A binder at this site on the target, an ABM domain-containing protein from Alphaproteobacteria, had to accommodate several kinds of chemistry at once. Acidic and basic side chains, exposed backbone carbonyls and the broad ring of a tryptophan lay close together, across the end of a helix and the neighbouring strands. The binder was a nanobody (VHH), numbered here sequentially along its chain, as is the target. All structures and binding outcomes below came from computational prediction, not from measurement.

Target sequence: MYFCLSKVEFESKKSMEVLSSYSDTLAKEKGDELGILMRYRVDISENTGIVVFIYENKKDFEKHYNESIKESIDMLKTQGHWIQLNHGDIKSFTVNNNKIKLDFIDQ

Starting nanobody sequence: DVQLVESGGGVVQPGGSLRLSCVASGYTSGVEFDGWYRQAPGKEREKVAHILEDGRTFYADSAKGRFTISRDESKNTVYLQMNSLRPEDTAAYYCRARRDALWEKYWGQGTLVTVSS

Structure prediction before any mutation:
């Protein structure tokens, strides 16, 4: 499995709300086409968020990057937002007990 | 530590020009200038211009066509050329830089620009 983390500091709270909502919708509608196995988003402040993507393999990440993420990063930078991307192979993955349930909550 | 110091502000008549400079000093490894901001009294700070790592430049609508951001990497300096100045350009002007590896951003102390007749 392959991991990607996107961290974005938005120019404003409003732009964060608008762009995050669009990104959530896009992942919901086209996540399978983009090769995304799992995605979640964390708001770490009023203007900074983190999105995590998990893929089956690096090739699926590279496809998603070349077809979508690269252009999205350029658009965000053009609008003055600050974005950092980190990615790599998942070398260890542990699920302890059955208390973890994946449930999408509309927010 | 990185220190950013703005200079070049002052009092100018409407239609005049000013060139602001921002010099980075200290531990500047991995630091990139990204833009100029301004704050008028009683208002929120707003972006005026920003510059990408590849050199492309972008401007707020209020600055477009009048202001030009540029940088000189050999001098660790970013510039804002301001032409056709208007009273509404009166503000404190700040440069910003960042270091992506540490997720850190740095601000200058500001330089005051006053446009009045």
């Amino acid at each position: 499995m392959y991991f990607c983390l996107s961290k974005v500091e938005f120019e404003s709270k409003k732009s964060m709300e608008v762009l995050s909502s669009y990104s959530d919708t896009l992942a919901k509608e086209k996540g399978d086409e983009l090769g995304i196995l799992m995605r979640y988003r964390v708001d770490i402040s009023e203007n900074t968020g983190i999105v995590v993507f998990i893929y089956e393999n690096k090739k699926d990440f590279e496809k998603h990057y070349n077809e979508s993420i690269k252009e999205s990063i350029d658009m965000l930078k053009t609008q003055g937002h600050w974005i950092q991307l980190n990615h790599g192979d998942i070398k260890s993955f542990t699920v302890n007990n059955n208390k973890i349930k994946l449930d999408f909550i509309d927010q | 530590d990185v220190q950013l110091v703005e200079s070049g502000g002052g009092v100018v008549q409407p239609g005049g020009s000013l060139r602001l400079s921002c010099v980075a000093s200290g531990y500047t490894s991995g630091v990139e200038f990204d833009g100029w901001y301004r704050q008028a009294p009683g208002k929120e700070r707003e972006k005026v211009a920003h510059i990408l790592e590849d050199g492309r430049t972008f401007y707020a609508d209020s600055a477009k066509g009048r202001f030009t951001i540029s940088r000189d990497e050999s001098k660790n300096t970013v510039y804002l050329q301001m032409n056709s100045l208007r009273p509404e350009d009166t503000a404190a002007y700040y440069c910003r830089a960042r270091r992506d590896a540490l997720w850190e951003k740095y601000w200058g102390q500001g330089t005051l620009v006053t446009v009045s007749s």

In the starting model, the nanobody's CDR2 lay against the target helix. H50 hydrogen-bonded to the backbone of target K77, T78 and G80, L52 rested on K77, F58 rested on T78, and R56 formed a salt bridge with D74. CDR3 covered the strands, with R96 paired with target E9 and E11, K105 paired with E9, R98 against W82, and W103 across K7, W82 and Q84. Binder D100 hydrogen-bonded to W82 and, through backbone, to Q84. From the framework, Y37 and K47 engaged target E11.

Design 1 was mutant R99->N, and its predicted target binding was enhanced. This CDR3 position only grazed target W82, whether as arginine or asparagine, while binder W103 gained contact with target V8. A shorter, neutral side chain may have let the loop settle differently, although the residue's own contacts did not explain the gain. This became the best design so far.

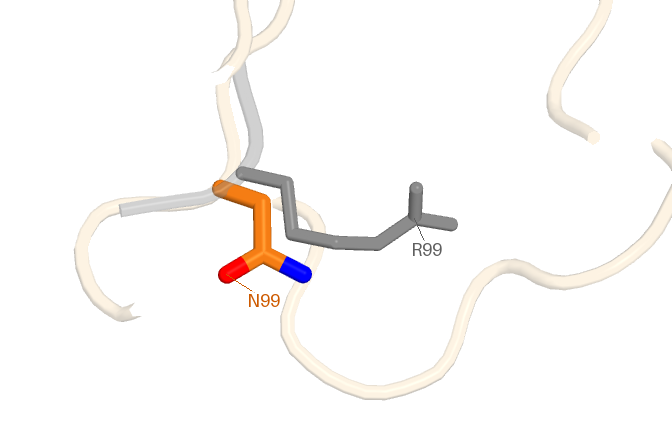
Change R99->N, with the old side chain in gray and the new one in orange; target residues, blue in these close-ups, are too distant to appear here. Each close-up shows one of several predicted models, with close polar atoms joined by dashes; the description keeps to bonds found in a majority of the models.

For design 2, the F58->M/R96->K/K105->I variant, the interface was predicted to bind far worse, and no reliable complex emerged. Binder R96 and K105 had both formed salt bridges with target E9, and F58 had covered T78. Lysine kept the charge at 96 but lacked arginine's broad hydrogen-bonding group, and isoleucine removed the charge at 105. Weaker pairing with E9 was a plausible cause, but could not be separated from the loss of the ring at 58.

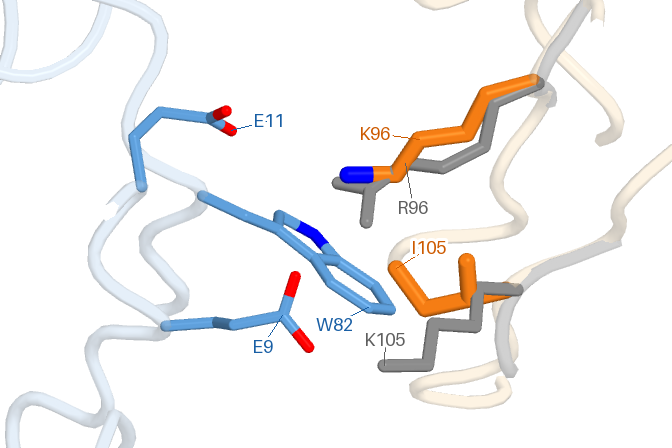
Changes K105->I and R96->K, overlaid on the earlier design's pose, with target E9, E11 and W82.

Benchmarked against the best design so far, design 3, R96->T/R98->L/W103->M, ranked far lower for predicted binding. The model could not place it with confidence. Threonine could not reproduce the salt bridge from binder R96 to target E9, and methionine replaced an indole that had spanned target K7, V8, E9, W82 and Q84. With those losses alongside it, leucine at 98, facing W82, could not be judged.

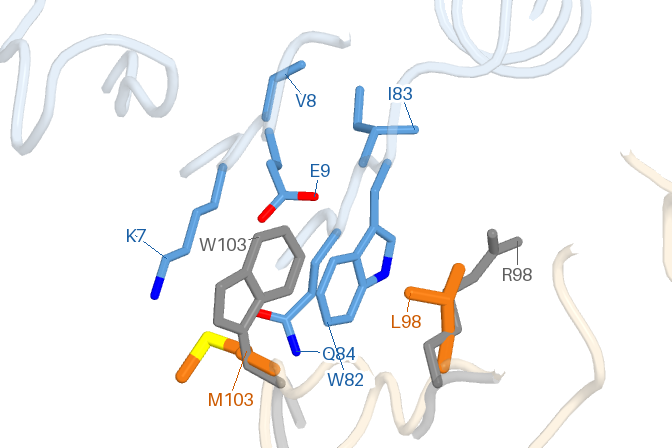
Changes W103->M and R98->L, overlaid on the earlier design's pose, with target K7, V8, E9, W82, I83 and Q84.

For design 4, the F58->V variant, modelled binding to the target deteriorated. Valine still touched target T78, but hydrogen bonds were lost from binder Y37 to E11 and from H50 to the G80 backbone, as was the contact of W103 with V8. These losses elsewhere suggested that the larger phenyl ring helped set how the whole nanobody sat on the target.

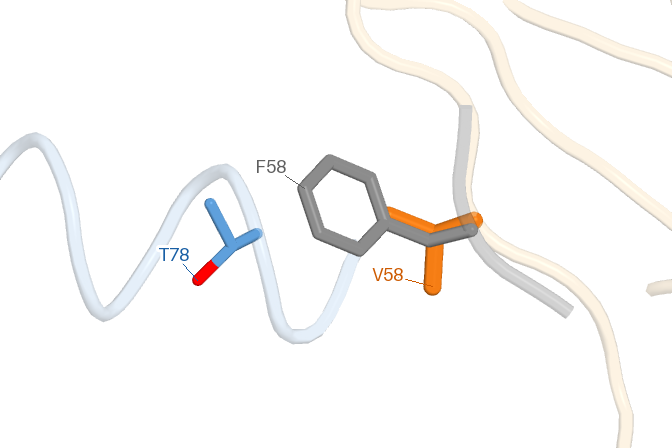
Change F58->V beside target T78.

Design 5, the F58->Y/N99->L/W103->I variant, was predicted to bind far worse and was dropped. Its position on the target was uncertain. The changes added a hydroxyl to the ring over target T78, made the peripheral residue 99 hydrophobic, and put a small branched side chain where W103 had covered the strands. The last probably sacrificed the most packing, though it was not tested alone.

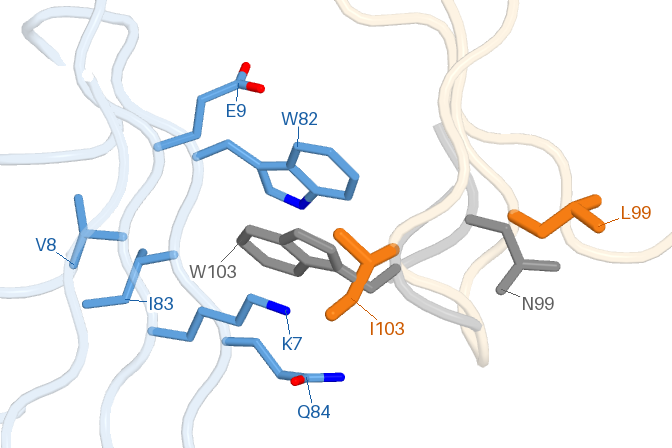
Changes W103->I and N99->L, overlaid on the earlier design's pose, with target K7, V8, E9, W82, I83 and Q84.

Design 6 was mutant L52->F/D100->L/W103->F; its computed binding was greatly diminished, with no dependable binding geometry. Leucine could not supply the side-chain hydrogen bonding of D100 at target W82. Phenylalanine was bulkier than L52 against target K77 and smaller than W103 over the strands. Keeping an aromatic ring at 103 was not enough in this combination.

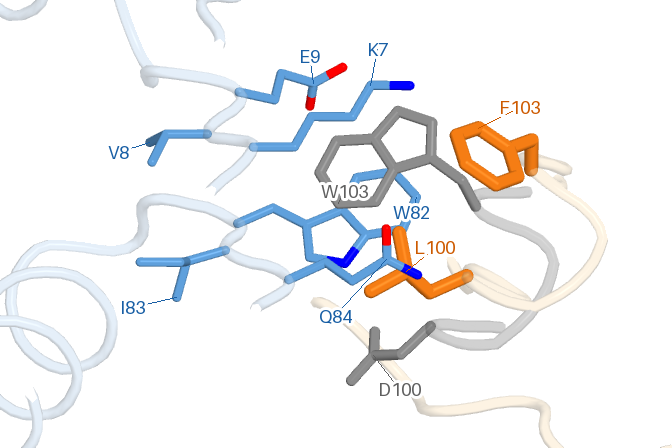
Changes W103->F and D100->L, overlaid on the earlier design's pose, with target K7, V8, E9, W82, I83 and Q84.

For design 7, the R56->H/F58->M/D100->Y variant, the interface was expected to bind far worse, and the model found no convincing arrangement. Histidine, shorter and mostly neutral, was a poor substitute for R56 in the salt bridge with target D74. Methionine removed the ring over T78, and tyrosine put a bulky group where D100 had hydrogen-bonded to W82. Both the helix and strand contacts could therefore have suffered.

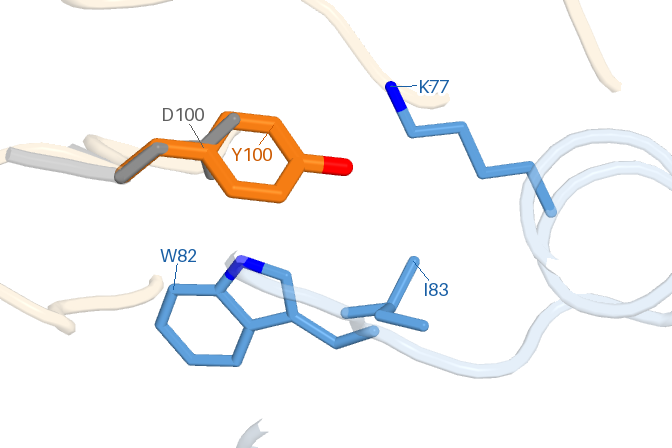
Change D100->Y with target K77, W82 and I83.

Against the best design so far, design 8, R56->L/F58->S/N99->K, ranked far lower for predicted binding. It too lacked a trustworthy placement. Leucine offered no charge to target D74 and serine little surface to T78, which probably weakened the hold of CDR2 on the helix. Lysine also returned a positive charge to position 99, where removing one had been favorable.

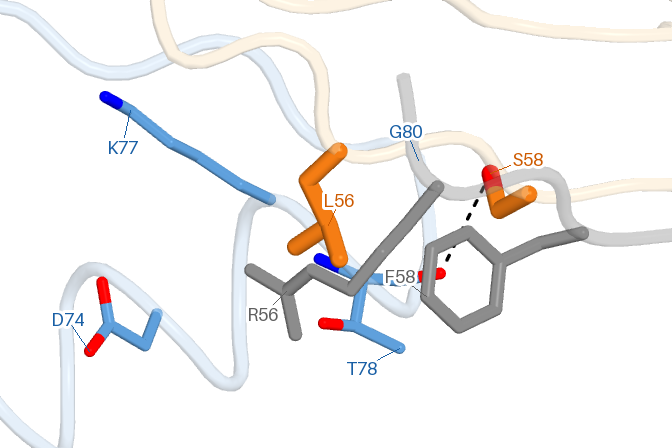
Changes R56->L and F58->S with target D74, K77, T78 and G80.

For design 9, the A101->E variant, predicted binding to the target persisted essentially unchanged. Like alanine, glutamate at this CDR3 position only brushed target Q84, and an added contact between binder W103 and target I83 brought no clear benefit. The position seemed peripheral enough to accept a charge. Design 1 remained the best design so far.

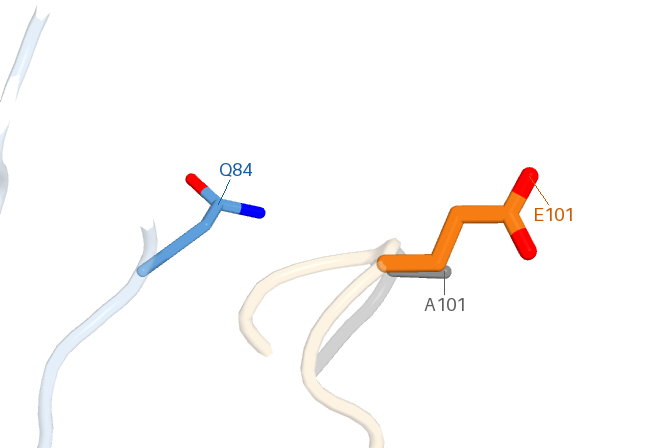
Change A101->E beside target Q84.

Design 10, the E32->R/R98->L/A101->E variant, was predicted to bind the target better and was kept. Leucine at 98 lay against target W82, as arginine had, but offered the indole a compact, uncharged surface. In CDR1, E32 had made no consistent contact, whereas R32 just reached W82. E101 stayed at the edge of Q84, and binder W103 again picked up I83. Because A101->E alone had made little difference, the gain probably involved position 32, position 98 or both. All three changes joined N99 in the new best design so far.

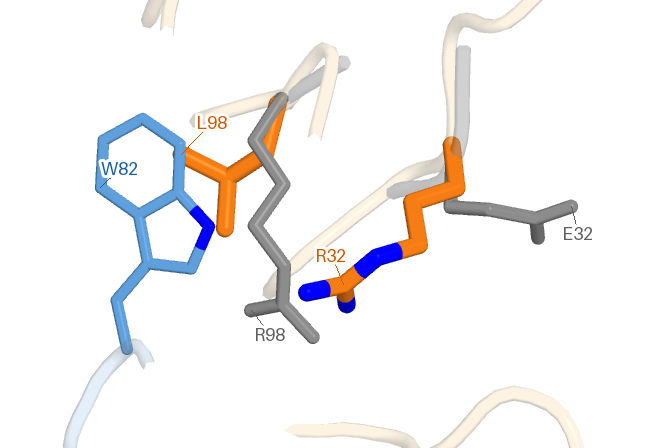
Changes R98->L and E32->R around target W82.

Design 11 was mutant L52->P/D100->T/E104->R, and its predicted binding was sharply diminished. No well-defined complex was obtained. Proline replaced the leucine on target K77 and may have distorted the CDR2 backbone. Threonine removed the carboxylate of D100 at W82, and arginine reversed the charge at 104, on the fringe of the same tryptophan. The individual effects could not be resolved.

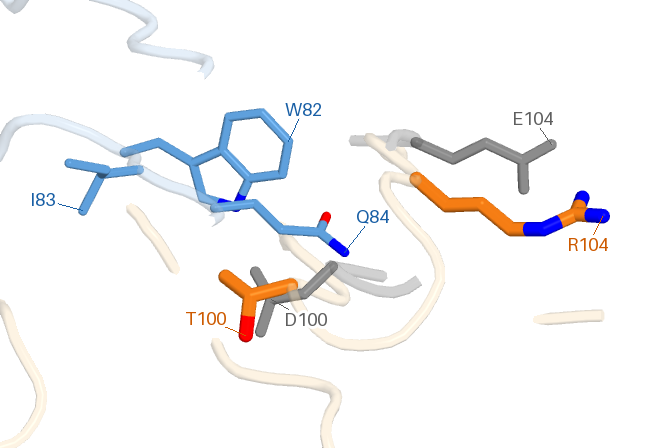
Changes D100->T and E104->R with target W82, I83 and Q84.

For design 12, the H50->Y/E101->T/W103->Y variant, the modelled interface bound far worse and could not be located reliably. Binder H50 had hydrogen-bonded to the backbone of target K77 and T78 while lying against G80, a setting the longer tyrosine might not fit. Tyrosine at 103 also offered less ring surface to K7, W82, I83 and Q84. These seemed likelier causes than the change at the peripheral position 101.

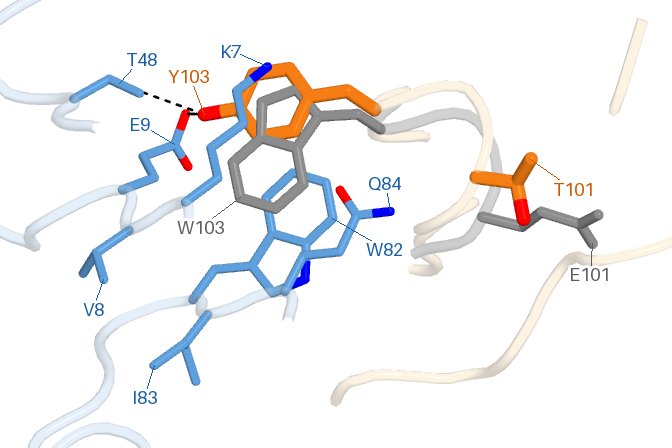
Changes W103->Y and E101->T with target K7, V8, E9, T48, W82, I83 and Q84.

Benchmarked against the best design so far, design 13, L98->R, ranked far lower for predicted binding. The restored arginine still lay on target W82, but binder R96 lost its salt bridge with E9 and W103 lost contact with I83. This reversion isolated the value of leucine in this background. Since R98 had been tolerated alongside E32, one possible explanation was that R32, R96 and R98 together concentrated too much positive charge.

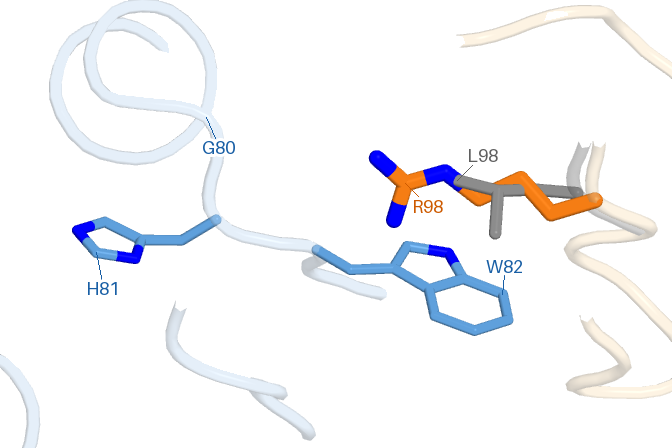
Change L98->R with target G80, H81 and W82.

For design 14, the R32->Q/L52->Y/L98->Y variant, computed binding deteriorated greatly, leaving the binding mode undetermined. Large phenolic rings replaced the leucines on target K77 and W82, and glutamine removed the charge at 32, on the edge of W82. Crowding at either leucine site was possible, but there were no credible new contacts with which to check it.

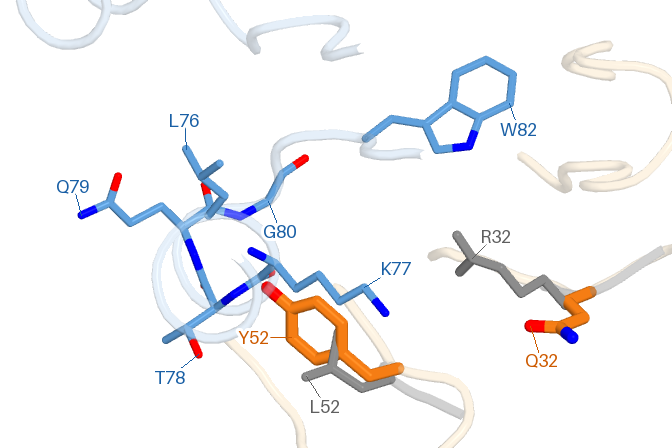
Changes L52->Y and R32->Q, overlaid on the earlier design's pose, with target L76, K77, T78, Q79, G80 and W82.

Design 15, the R32->I/F58->Y/E104->Q variant, was expected to bind far worse and was set aside. Tyrosine still covered target T78 and Q104 still grazed W82, but I32 made no consistent contact and binder Y37 lost its hydrogen bond to E11. The same bond had disappeared with F58->V, hinting that it was sensitive to position 58. These modest differences did not fully explain so large a decline.

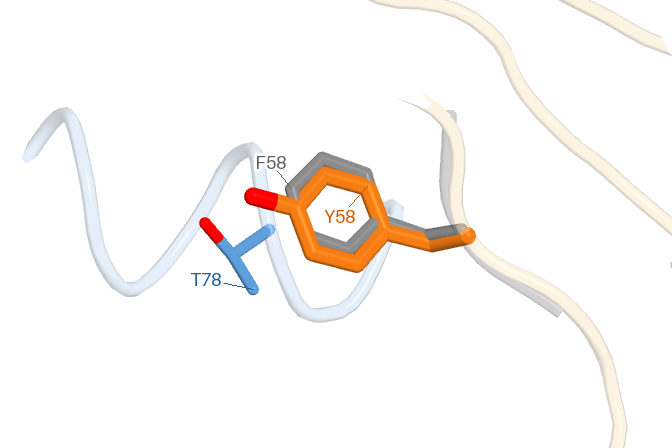
Change F58->Y beside target T78.

Design 16 was mutant F58->M/D100->T/K105->I; predicted binding was strongly diminished, and the model settled on no clear orientation. Isoleucine might have preserved the packing of K105 on target W82, but could not form its salt bridge with E9. The ring over T78 and the carboxylate at W82 were removed at the same time, so no single loss could be blamed.

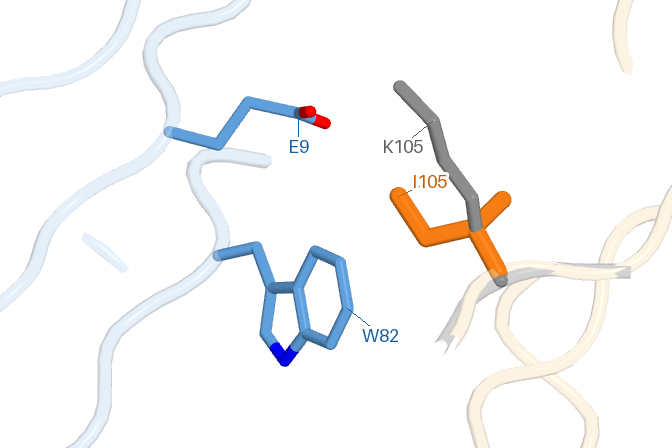
Change K105->I, overlaid on the earlier design's pose, with target E9 and W82.

For design 17, the L98->Y variant, the interface was predicted to bind worse. Tyrosine remained against target W82 and no other contact was lost, so the contacts did not account for the decline. Together with the arginine reversion, the result suggested that a compact aliphatic side chain suited this position better than a larger polar or charged one.

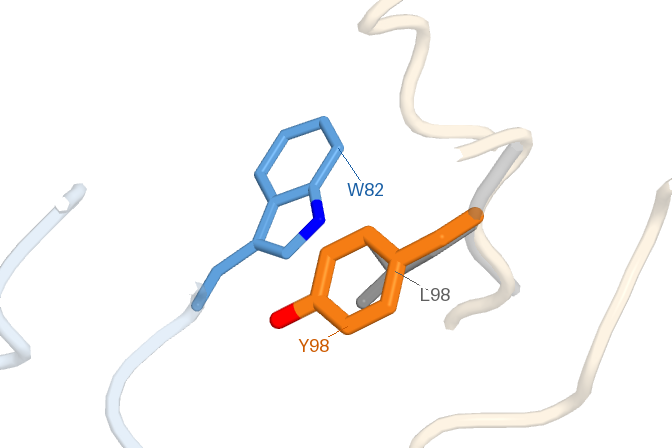
Change L98->Y beside target W82.

Compared with the best design so far, design 18, H50->T/E101->S/E104->I, ranked far lower for predicted binding. Threonine, apparently too short, kept none of the contacts of H50 with target K77, T78 and G80. Framework residues Y37 and K47 also lost their hydrogen bond, salt bridge and packing with E11. S101 and I104 remained marginal contacts of Q84 and W82, respectively, making position 50 the likeliest cause, although it was not isolated.

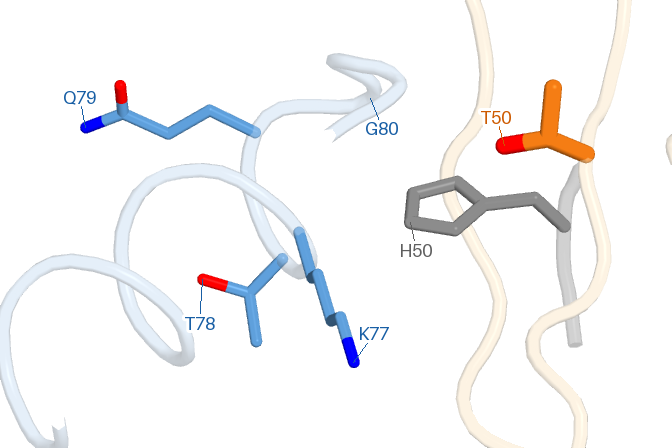
Change H50->T with target K77, T78, Q79 and G80.

The best design overall was design 10, which differed from the start by E32->R/R98->L/R99->N/A101->E. Its predicted binding was far better than that of the starting nanobody, and its interface was modelled with moderate confidence.

Final nanobody sequence: DVQLVESGGGVVQPGGSLRLSCVASGYTSGVRFDGWYRQAPGKEREKVAHILEDGRTFYADSAKGRFTISRDESKNTVYLQMNSLRPEDTAAYYCRALNDELWEKYWGQGTLVTVSS

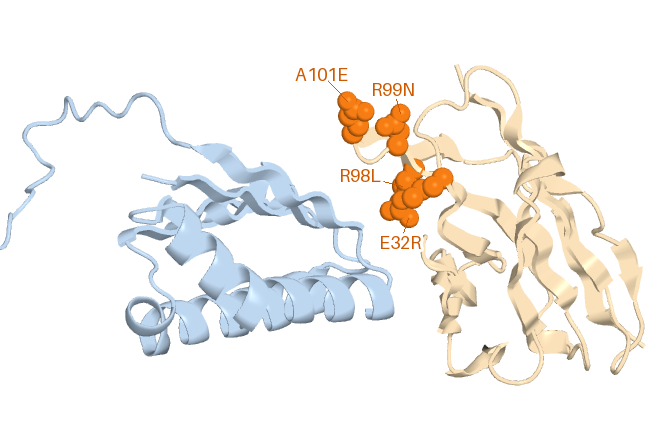
The whole final complex, with the target in pale blue, the binder in pale orange and the side chains that differ from the start as orange spheres.

Overall, the predictions favored a binder that covered target W82 with hydrophobic side chains and matched the surrounding polar groups. On the strands, this meant compact leucine at 98, a broad tryptophan at 103 and hydrogen bonding from aspartate at 100. Target E9 and E11 were met by the positive charges of binder R96, K105 and K47 and the hydroxyl of Y37. On the helix, the favored set was histidine at 50 for the exposed backbone, leucine at 52 on K77, arginine at 56 for D74 and phenylalanine at 58 on T78. At the margins, asparagine was preferred to arginine at 99, position 101 accepted alanine or glutamate, and R32 was retained without its own contribution being established.

Single changes argued most directly against valine at 58 and against tyrosine or arginine at 98, the latter in the presence of R32. The predictions also disfavored every variant that replaced H50, L52, D100 or W103 or altered the salt bridges to target E9 and D74, although those changes were only ever made in combination.